Fitting a nanobody to NADH-quinone oxidoreductase subunit I

The nanobody in this example covered a patch of loops and helices on NADH-quinone oxidoreductase subunit I from Bordetella bronchiseptica. This surface offered nonpolar side chains, exposed backbone groups and a glutamate. All structures and binding outcomes described here were computed, not measured.

Target: MEAIKDFFGSLLLTELFKGLRLTGKYFFKRKVTLRYPMEKTPTSARFRGLHALRRYPNGEERCIACKLCEAVCPALAITIESEQRDDGTRRTTRYDIDLTKCIFCGFCEESCPVDSIVETHIHEYHGEKRGDLYFTKDMLLAVGDRYEAEIARRRAEDAPYR

Starting nanobody: QLQLVESGGGLVQAGGSLRLSCTASGSTDAMGWFRQGPGKEREFVAYIKVKSGRTYYADSVKGRFTISRDNAKNTLYLQMNSLKSEDTAVYYCAALPSTDRNGLVWGKGTRVTVSS

This is the structural model for those sequences.
């Protein structure tokens, strides 16, 4: 019952996200929510989807360091470094996205074989400073951890197309 | 456990062609080719998503290599044309099993040597 486990995993990640306040505090200490301008027009529907890195319900990272997203990115916005772990699997040691280069084409998400890197429809992130648009692995995982329930829901709705 | 068996490697002259094959013993969501040259790290070559048929290529092989899959035979192909000495490597088939998404499953590799 993978779909049921994924659903419960999303609910548990939501509760665990509340318990991961330290990471969330760091993200919010950069004043992400307070720096967003108040939306006053319907034209705000033109959203820039914030990227996220996902985990499995057991907390393990989905990314297997295949570097396909790096290879397909037309803007060369993604930088990946990896290592082999003691169990023979490969995982990233670095996963950076420079959002000032990114054209939000979705090729990284589309190419990913394990549904790790995704473009969310989250529009409430700050981009007032250039350094604030350079996302590291830990930042992308934090976005994924915060929004997993929404990401999972939307991907389940899109599954037949994907 | 998913098994991948590669074939088709060998010695070929620069400018020549080879076709690699990889047969999978079970259902896969994605399949691809990676290669490792002497003293180098394993690098991505080409990849296909099984359901959509979408293909992806490393910049170094675009226009020269073509990945394809025969769904009936559960077999992945890599047609390599206009081969260069820098294409010399062990070529590994890799696949993501439909039932276990913890990592790619790898074949044992098939050696391709391009002589000048």
């Amino acid at each position: 019952m993978e779909a049921i486990k994924d659903f419960f995993g999303s609910l548990l990640l939501t509760e665990l996200f509340k318990g991961l306040r330290l990471t969330g505090k760091y993200f919010f200490k950069r004043k992400v929510t307070l720096r967003y301008p108040m939306e006053k027009t319907p034209t705000s529907a033109r959203f820039r989807g914030l990227h996220a890195l996902r985990r499995y319900p057991n907390g393990e990272e989905r990314c297997i360091a295949c570097k396909l997203c790096e290879a397909v990115c037309p803007a060369l916005a993604i930088t990946i470094e990896s290592e082999q772990r003691d169990d023979g699997t490969r995982r990233t040691t670095r996963y950076d996205i420079d959002l000032t280069k990114c054209i939000f084409c979705g090729f990284c998400e589309e190419s990913c074989p394990v549904d790790s890197i995704v473009e969310t429809h989250i529009h409430e992130y700050h981009g007032e400073k250039r350094g604030d648009l350079y996302f590291t692995k830990d930042m992308l995982l934090a976005v994924g951890d915060r929004y997993e329930a929404e990401i999972a829901r939307r991907r389940a709705e899109d599954a037949p197309y994907r | 456990q998913l098994q991948l068996v590669e074939s088709g490697g060998g010695l070929v002259q620069a400018g020549g062609s080879l076709r690699l094959s990889c047969t999978a013993s079970g259902s896969t969501d994605a399949m691809g080719w990676f290669r490792q040259g002497p003293g180098k790290e394993r690098e991505f070559v080409a990849y296909i998503k099984v359901k959509s048929g979408r293909t992806y290529y490393a910049d170094s092989v675009k226009g020269r290599f073509t990945i394809s899959r025969d769904n009936a035979k559960n077999t992945l192909y890599l047609q390599m044309n206009s081969l260069k000495s820098e294409d010399t490597a062990v070529y590994y088939c890799a696949a993501l099993p439909s039932t276990d998404r913890n990592g790619l499953v790898w074949g044992k590799g098939t050696r391709v040597t391009v002589s000048s």

Numbering is sequential along each chain and follows no antibody scheme. Residues belong to the binder unless marked as the target's. Each trial altered the best design so far, called the template.

Trial 1. G103V enlarged a glycine that grazed target I64. The swap was predicted to be neutral and was not kept. The binder shifted, but the valine only brushed target Y56, apparently adding little packing.

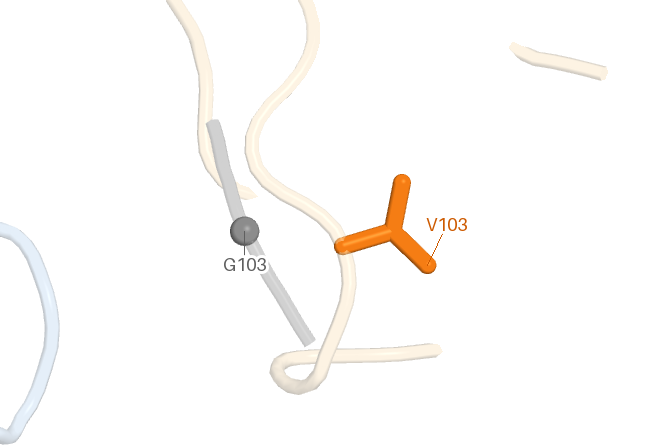
G103V, with the old binder overlaid on the new pose; close-ups show old side chains in gray, new ones in orange and any target residues in blue. Here and below, any dashes link polar atoms that lie close in one sampled model; the discussion ignores those that don't recur across predictions.

Trial 2. K49N shortened a lysine that hydrogen-bonded to the backbone of target E110 and packed against target S111. The binder ended up with far worse predicted binding. No reliable pose emerged, but asparagine may have been too short to reach that backbone.

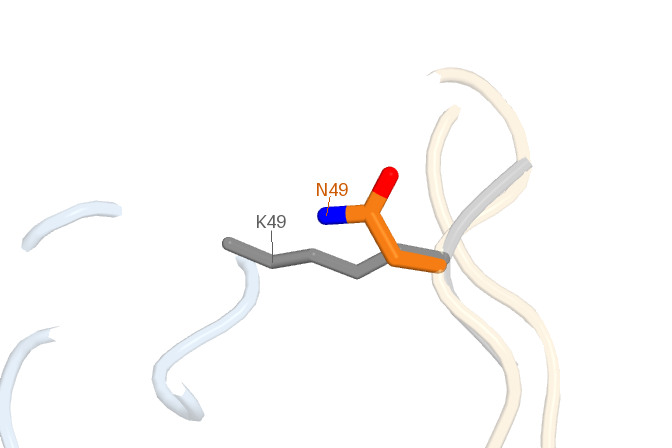
K49N, with the old binder overlaid on the new pose.

Trial 3. A30V, Y47L, K49M and L96V came together. A30 had grazed target P113, Y47 and K49 had hydrogen-bonded to the target backbone at S111 and E110, and L96 had rested on target P113 and V114. The variant was computed to bind far worse than the template. Its pose was uncertain, though neither leucine nor methionine can make side-chain hydrogen bonds like those of the residues replaced.

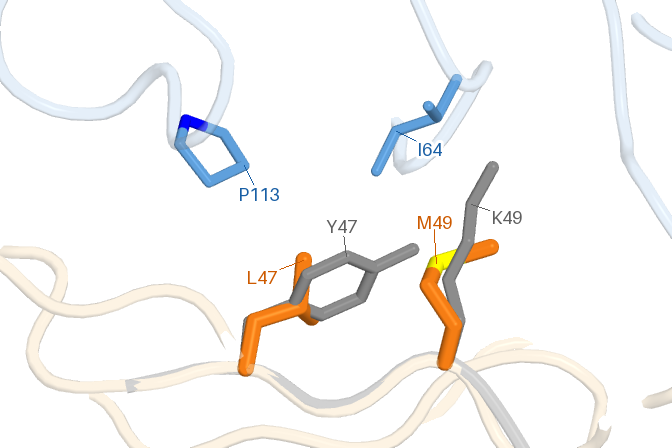
Y47L and K49M in overlay, with target I64 and P113.

Trial 4. L96I alone altered the leucine lying against target P113 and V114. Once it was introduced, predicted binding became weaker. No dependable pose was found; branching nearer the backbone may have suited this nonpolar spot poorly.

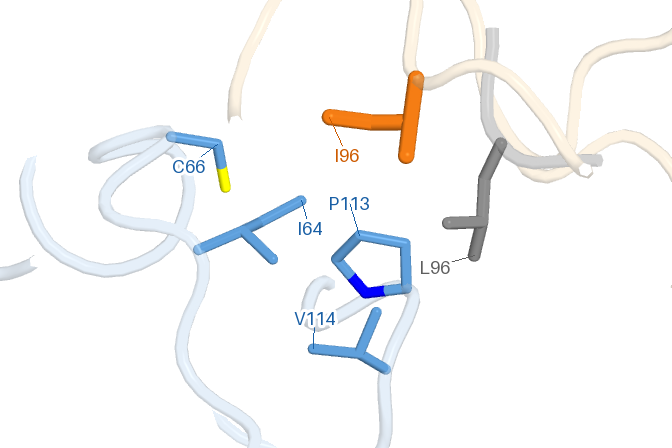
L96I with target I64, C66, P113 and V114.

Trial 5. Y56L and R101V replaced a tyrosine touching target V72 and S111, and an arginine that met target V114 and hydrogen-bonded to the backbone of target P113. In the model, this binder probably underperformed the template. It shifted, placing L56 on target F107 and V101 on target I64, and this packing perhaps failed to repay the lost contacts.

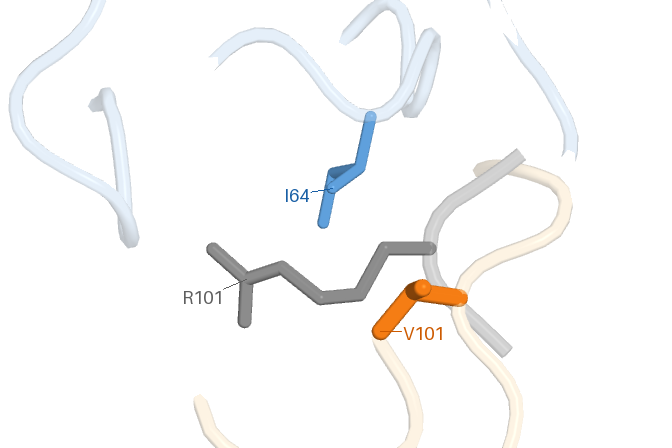
R101V in overlay, with target I64.

Trial 6. Y47V, K49M, L96I and R101V changed residues that held the target stretch from E110 to V114. With these swaps, predicted binding weakened greatly. The pose was unresolved, plausibly because aliphatic side chains could not replace the hydrogen bonds to the target backbone.

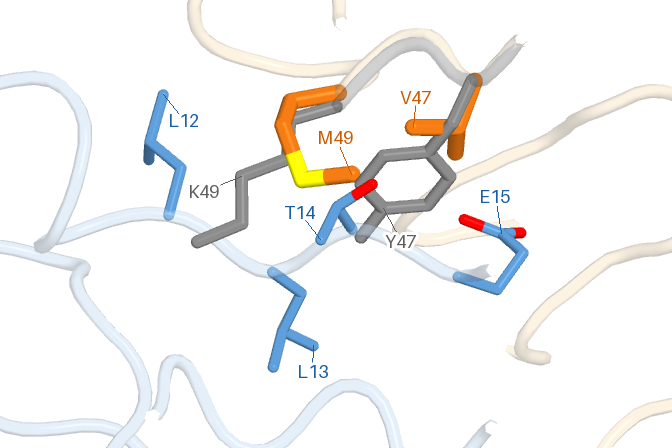
K49M and Y47V in overlay, with target L12, L13, T14 and E15.

Trial 7. K49I and R54N replaced two partners of target E110: the lysine bonded to its backbone and the arginine salt-bridged to its side chain. The calculation indicated severely compromised binding. No trustworthy pose remained, and removing both positive charges beside the glutamate was a likely cause.

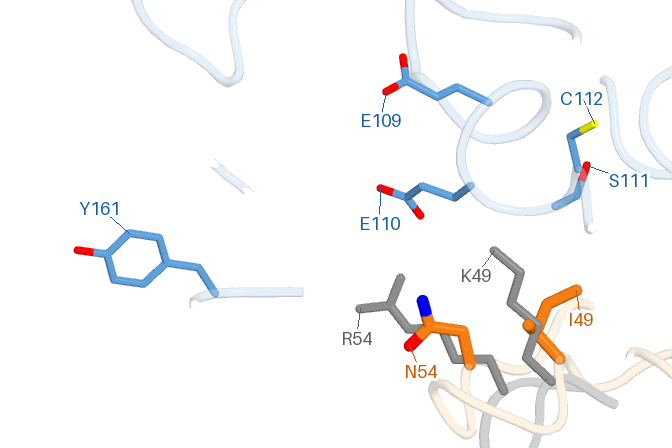
K49I and R54N with target E109, E110, S111 and C112.

Trial 8. A30T and T99P changed an alanine that grazed target P113 and a threonine without a steady partner. The binder ended up with far better predicted binding and became the template. T30 packed against target P113 and hydrogen-bonded to its backbone, while P99 made no lasting contact. The pose shifted, bringing F34 onto target I64 and E41 into a salt bridge with target R90. The hydroxyl may have anchored the binder and the proline may have stiffened its loop, but neither swap was tested alone.

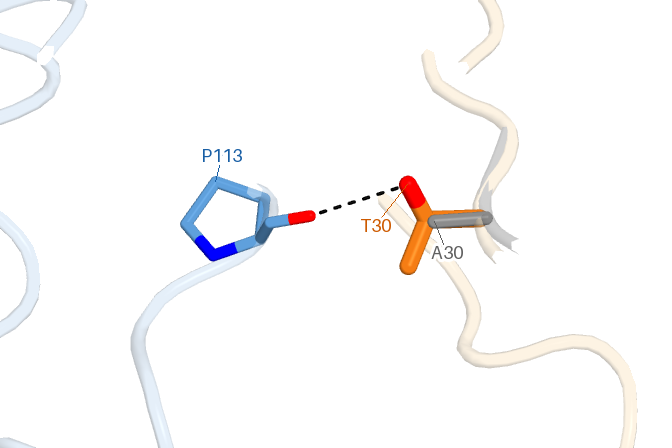
A30T in overlay, with target P113.

Trial 9. D29R reversed the charge of a residue with no steady target contact. The variant was a slightly better binder by prediction and became the template. R29 formed a salt bridge with target D115, a benefit perhaps tempered by the nearby positive charge of target R62.

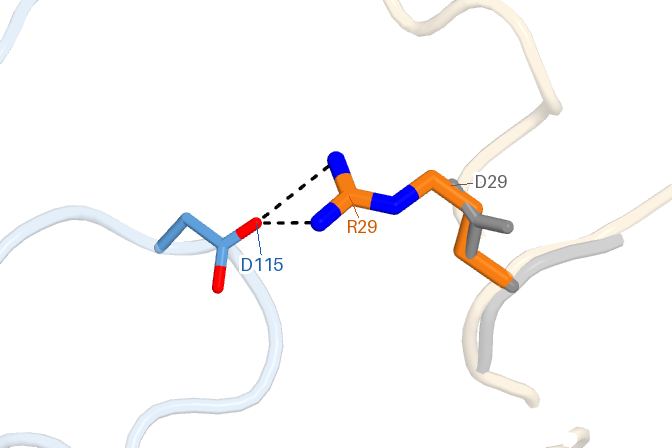
D29R with target D115.

Trial 10. Y47I, K51L, L96V and L104Y were combined. Y47 had hydrogen-bonded to the target backbone at S111 and C112, K51 had skimmed target A159 and R162, and both leucines had touched target V114. Once the swaps were made, modelled binding became far weaker. Without a reliable pose the cause stayed unclear, although every earlier variant altering Y47 or L96 had also fared badly.

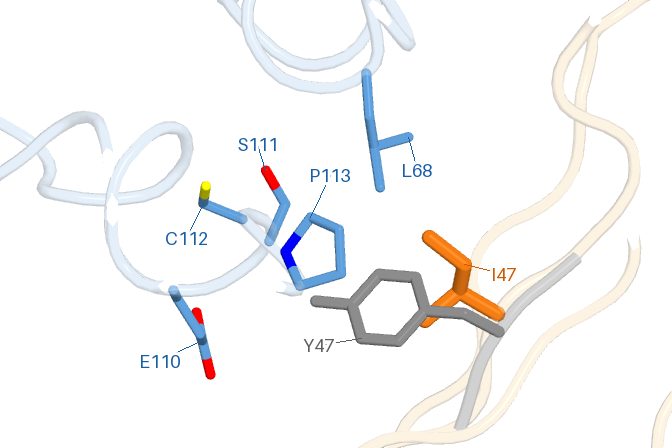
Y47I with target L68, S111, C112 and P113.

Trial 11. K51R, R101D, G103M and L104Y changed three residues in only glancing contact and a leucine lying on target I64 and V114. This binder slightly outperformed the template in predicted binding and replaced it. R51 hydrogen-bonded to the backbone of target P160, D101 met target P57, and M103 lay against target Y56 and E60. Y104 kept the leucine's packing, and its backbone hydrogen-bonded to target Y56. The broader contact may explain the gain, which belonged to the swaps as a group.

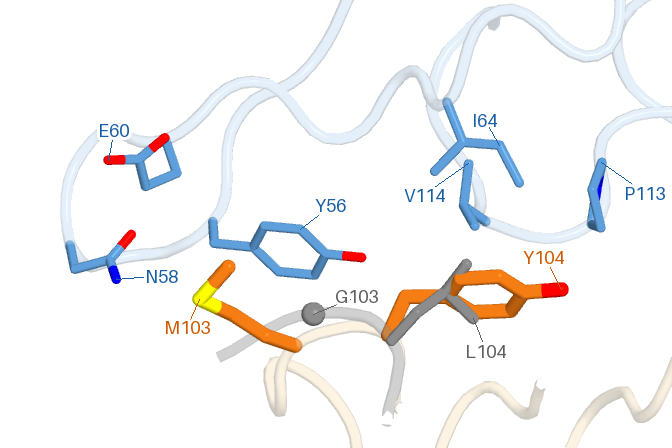
L104Y and G103M with target Y56, E60, I64 and V114.

Trial 12. Y104F removed the hydroxyl from the tyrosine contacting target Y56, I64 and V114. With this swap, predicted binding held steady, and the template stayed. Phenylalanine preserved the packing and the backbone hydrogen bond, suggesting that the hydroxyl was dispensable.

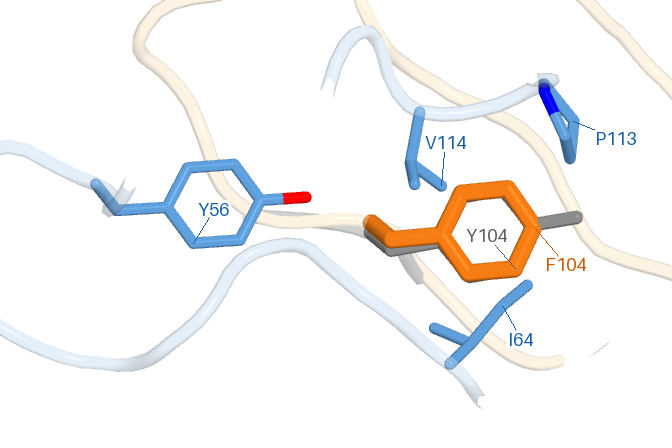
Y104F with target Y56, I64, P113 and V114.

Trial 13. T30A, R51K, D101R and Y104L restored starting residues at positions touching target P113, P160, P57 and Y56, respectively. The computation pointed to a large loss of binding. A30 lost the hydrogen bond to target P113, L104 lost the one to target Y56, and R29 parted from target D115, although K51 still reached the target backbone. These losses together could account for the decline, but no single swap was isolated.

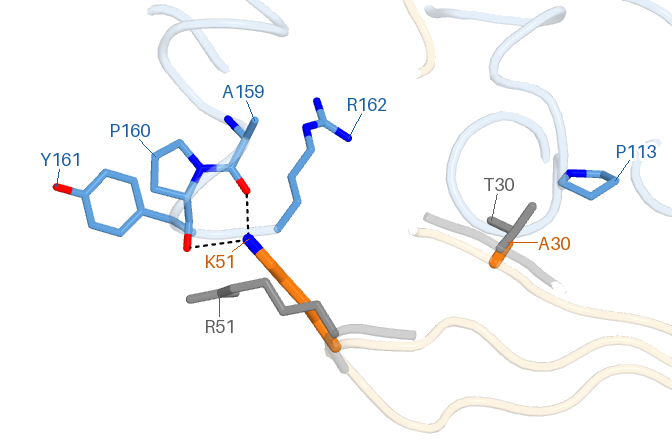
R51K and T30A with target P113, A159, P160 and R162.

Trial 14. P99S, N102E, M103P and Y104F altered one loop, where P99 had no steady partner, N102 brushed target Y56, and M103 and Y104 engaged it more fully. The binder was predicted to bind about as well as before and was not kept. P103 and F104 still contacted target Y56, while S99 and E102 touched little, which may explain the tolerance.

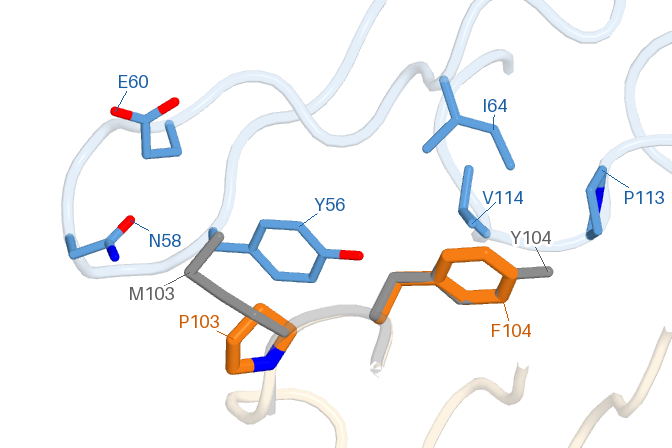
Y104F and M103P with target Y56, E60, I64 and V114.

Trial 15. M103P and Y104V shrank residues covering target Y56, E60, I64 and V114. The variant was computed to be about as good a binder as the template, which was retained. P103 kept the methionine's partners, but V104 made only light contact. New salt bridges, from K49 to target E110 and from D100 to target R62, may have compensated.

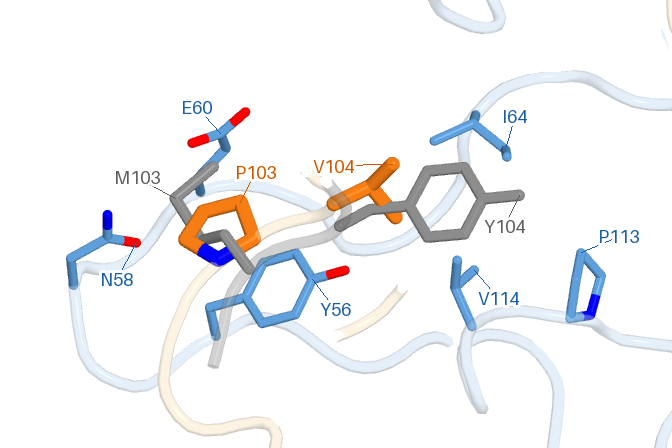
M103P and Y104V with target Y56, E60, I64 and V114.

Trial 16. D101R and M103P replaced residues resting on target P57 and on target Y56 and E60. Once they were introduced, predicted binding was neither tighter nor weaker, and the template stood. P103 preserved the packing, while R101 only grazed target Y56 and P57, so charge at position 101 seemed to matter little.

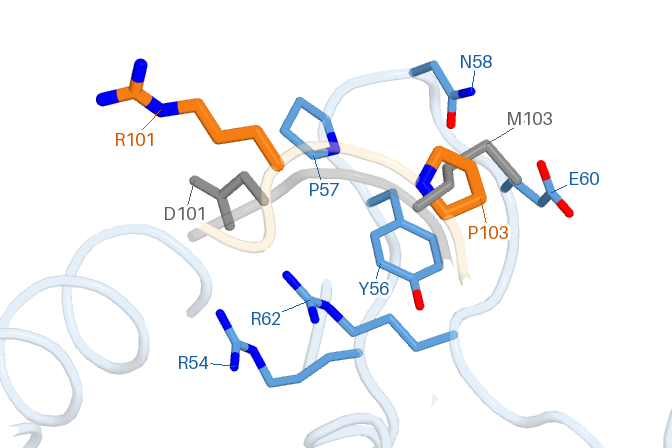
M103P and D101R with target Y56, P57, E60 and R62.

The best design came from trial 11 and carried D29R, A30T, K51R, T99P, R101D, G103M and L104Y. Its interface was modelled with confidence, and its predicted binding was far better than that of the starting nanobody.

Final nanobody: QLQLVESGGGLVQAGGSLRLSCTASGSTRTMGWFRQGPGKEREFVAYIKVRSGRTYYADSVKGRFTISRDNAKNTLYLQMNSLKSEDTAVYYCAALPSPDDNMYVWGKGTRVTVSS

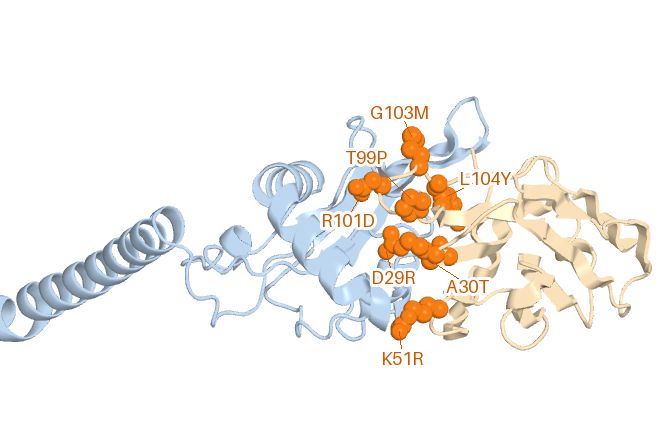
The final complex, with the target in pale blue, the binder in pale orange and side chains that differ from the start as orange spheres.

For this target, the predictions favored side chains able to hydrogen-bond to its backbone from E110 to P113: threonine at binder position 30, tyrosine at 47 and lysine at 49. Only the lysine was tested alone. They also favored arginine at 29, facing target D115, and leucine at 96, against target V114. Around this core, R54 paired with target E110 and E41 with target R90, while F34 and F44 covered target I64, C66 and L68. Binder positions 99 and 101 to 104 accepted varied side chains. The changes to avoid, by these predictions, were asparagine at 49, isoleucine at 96, and combinations that put aliphatic residues at 47 or 49 or removed the hydroxyl at 30.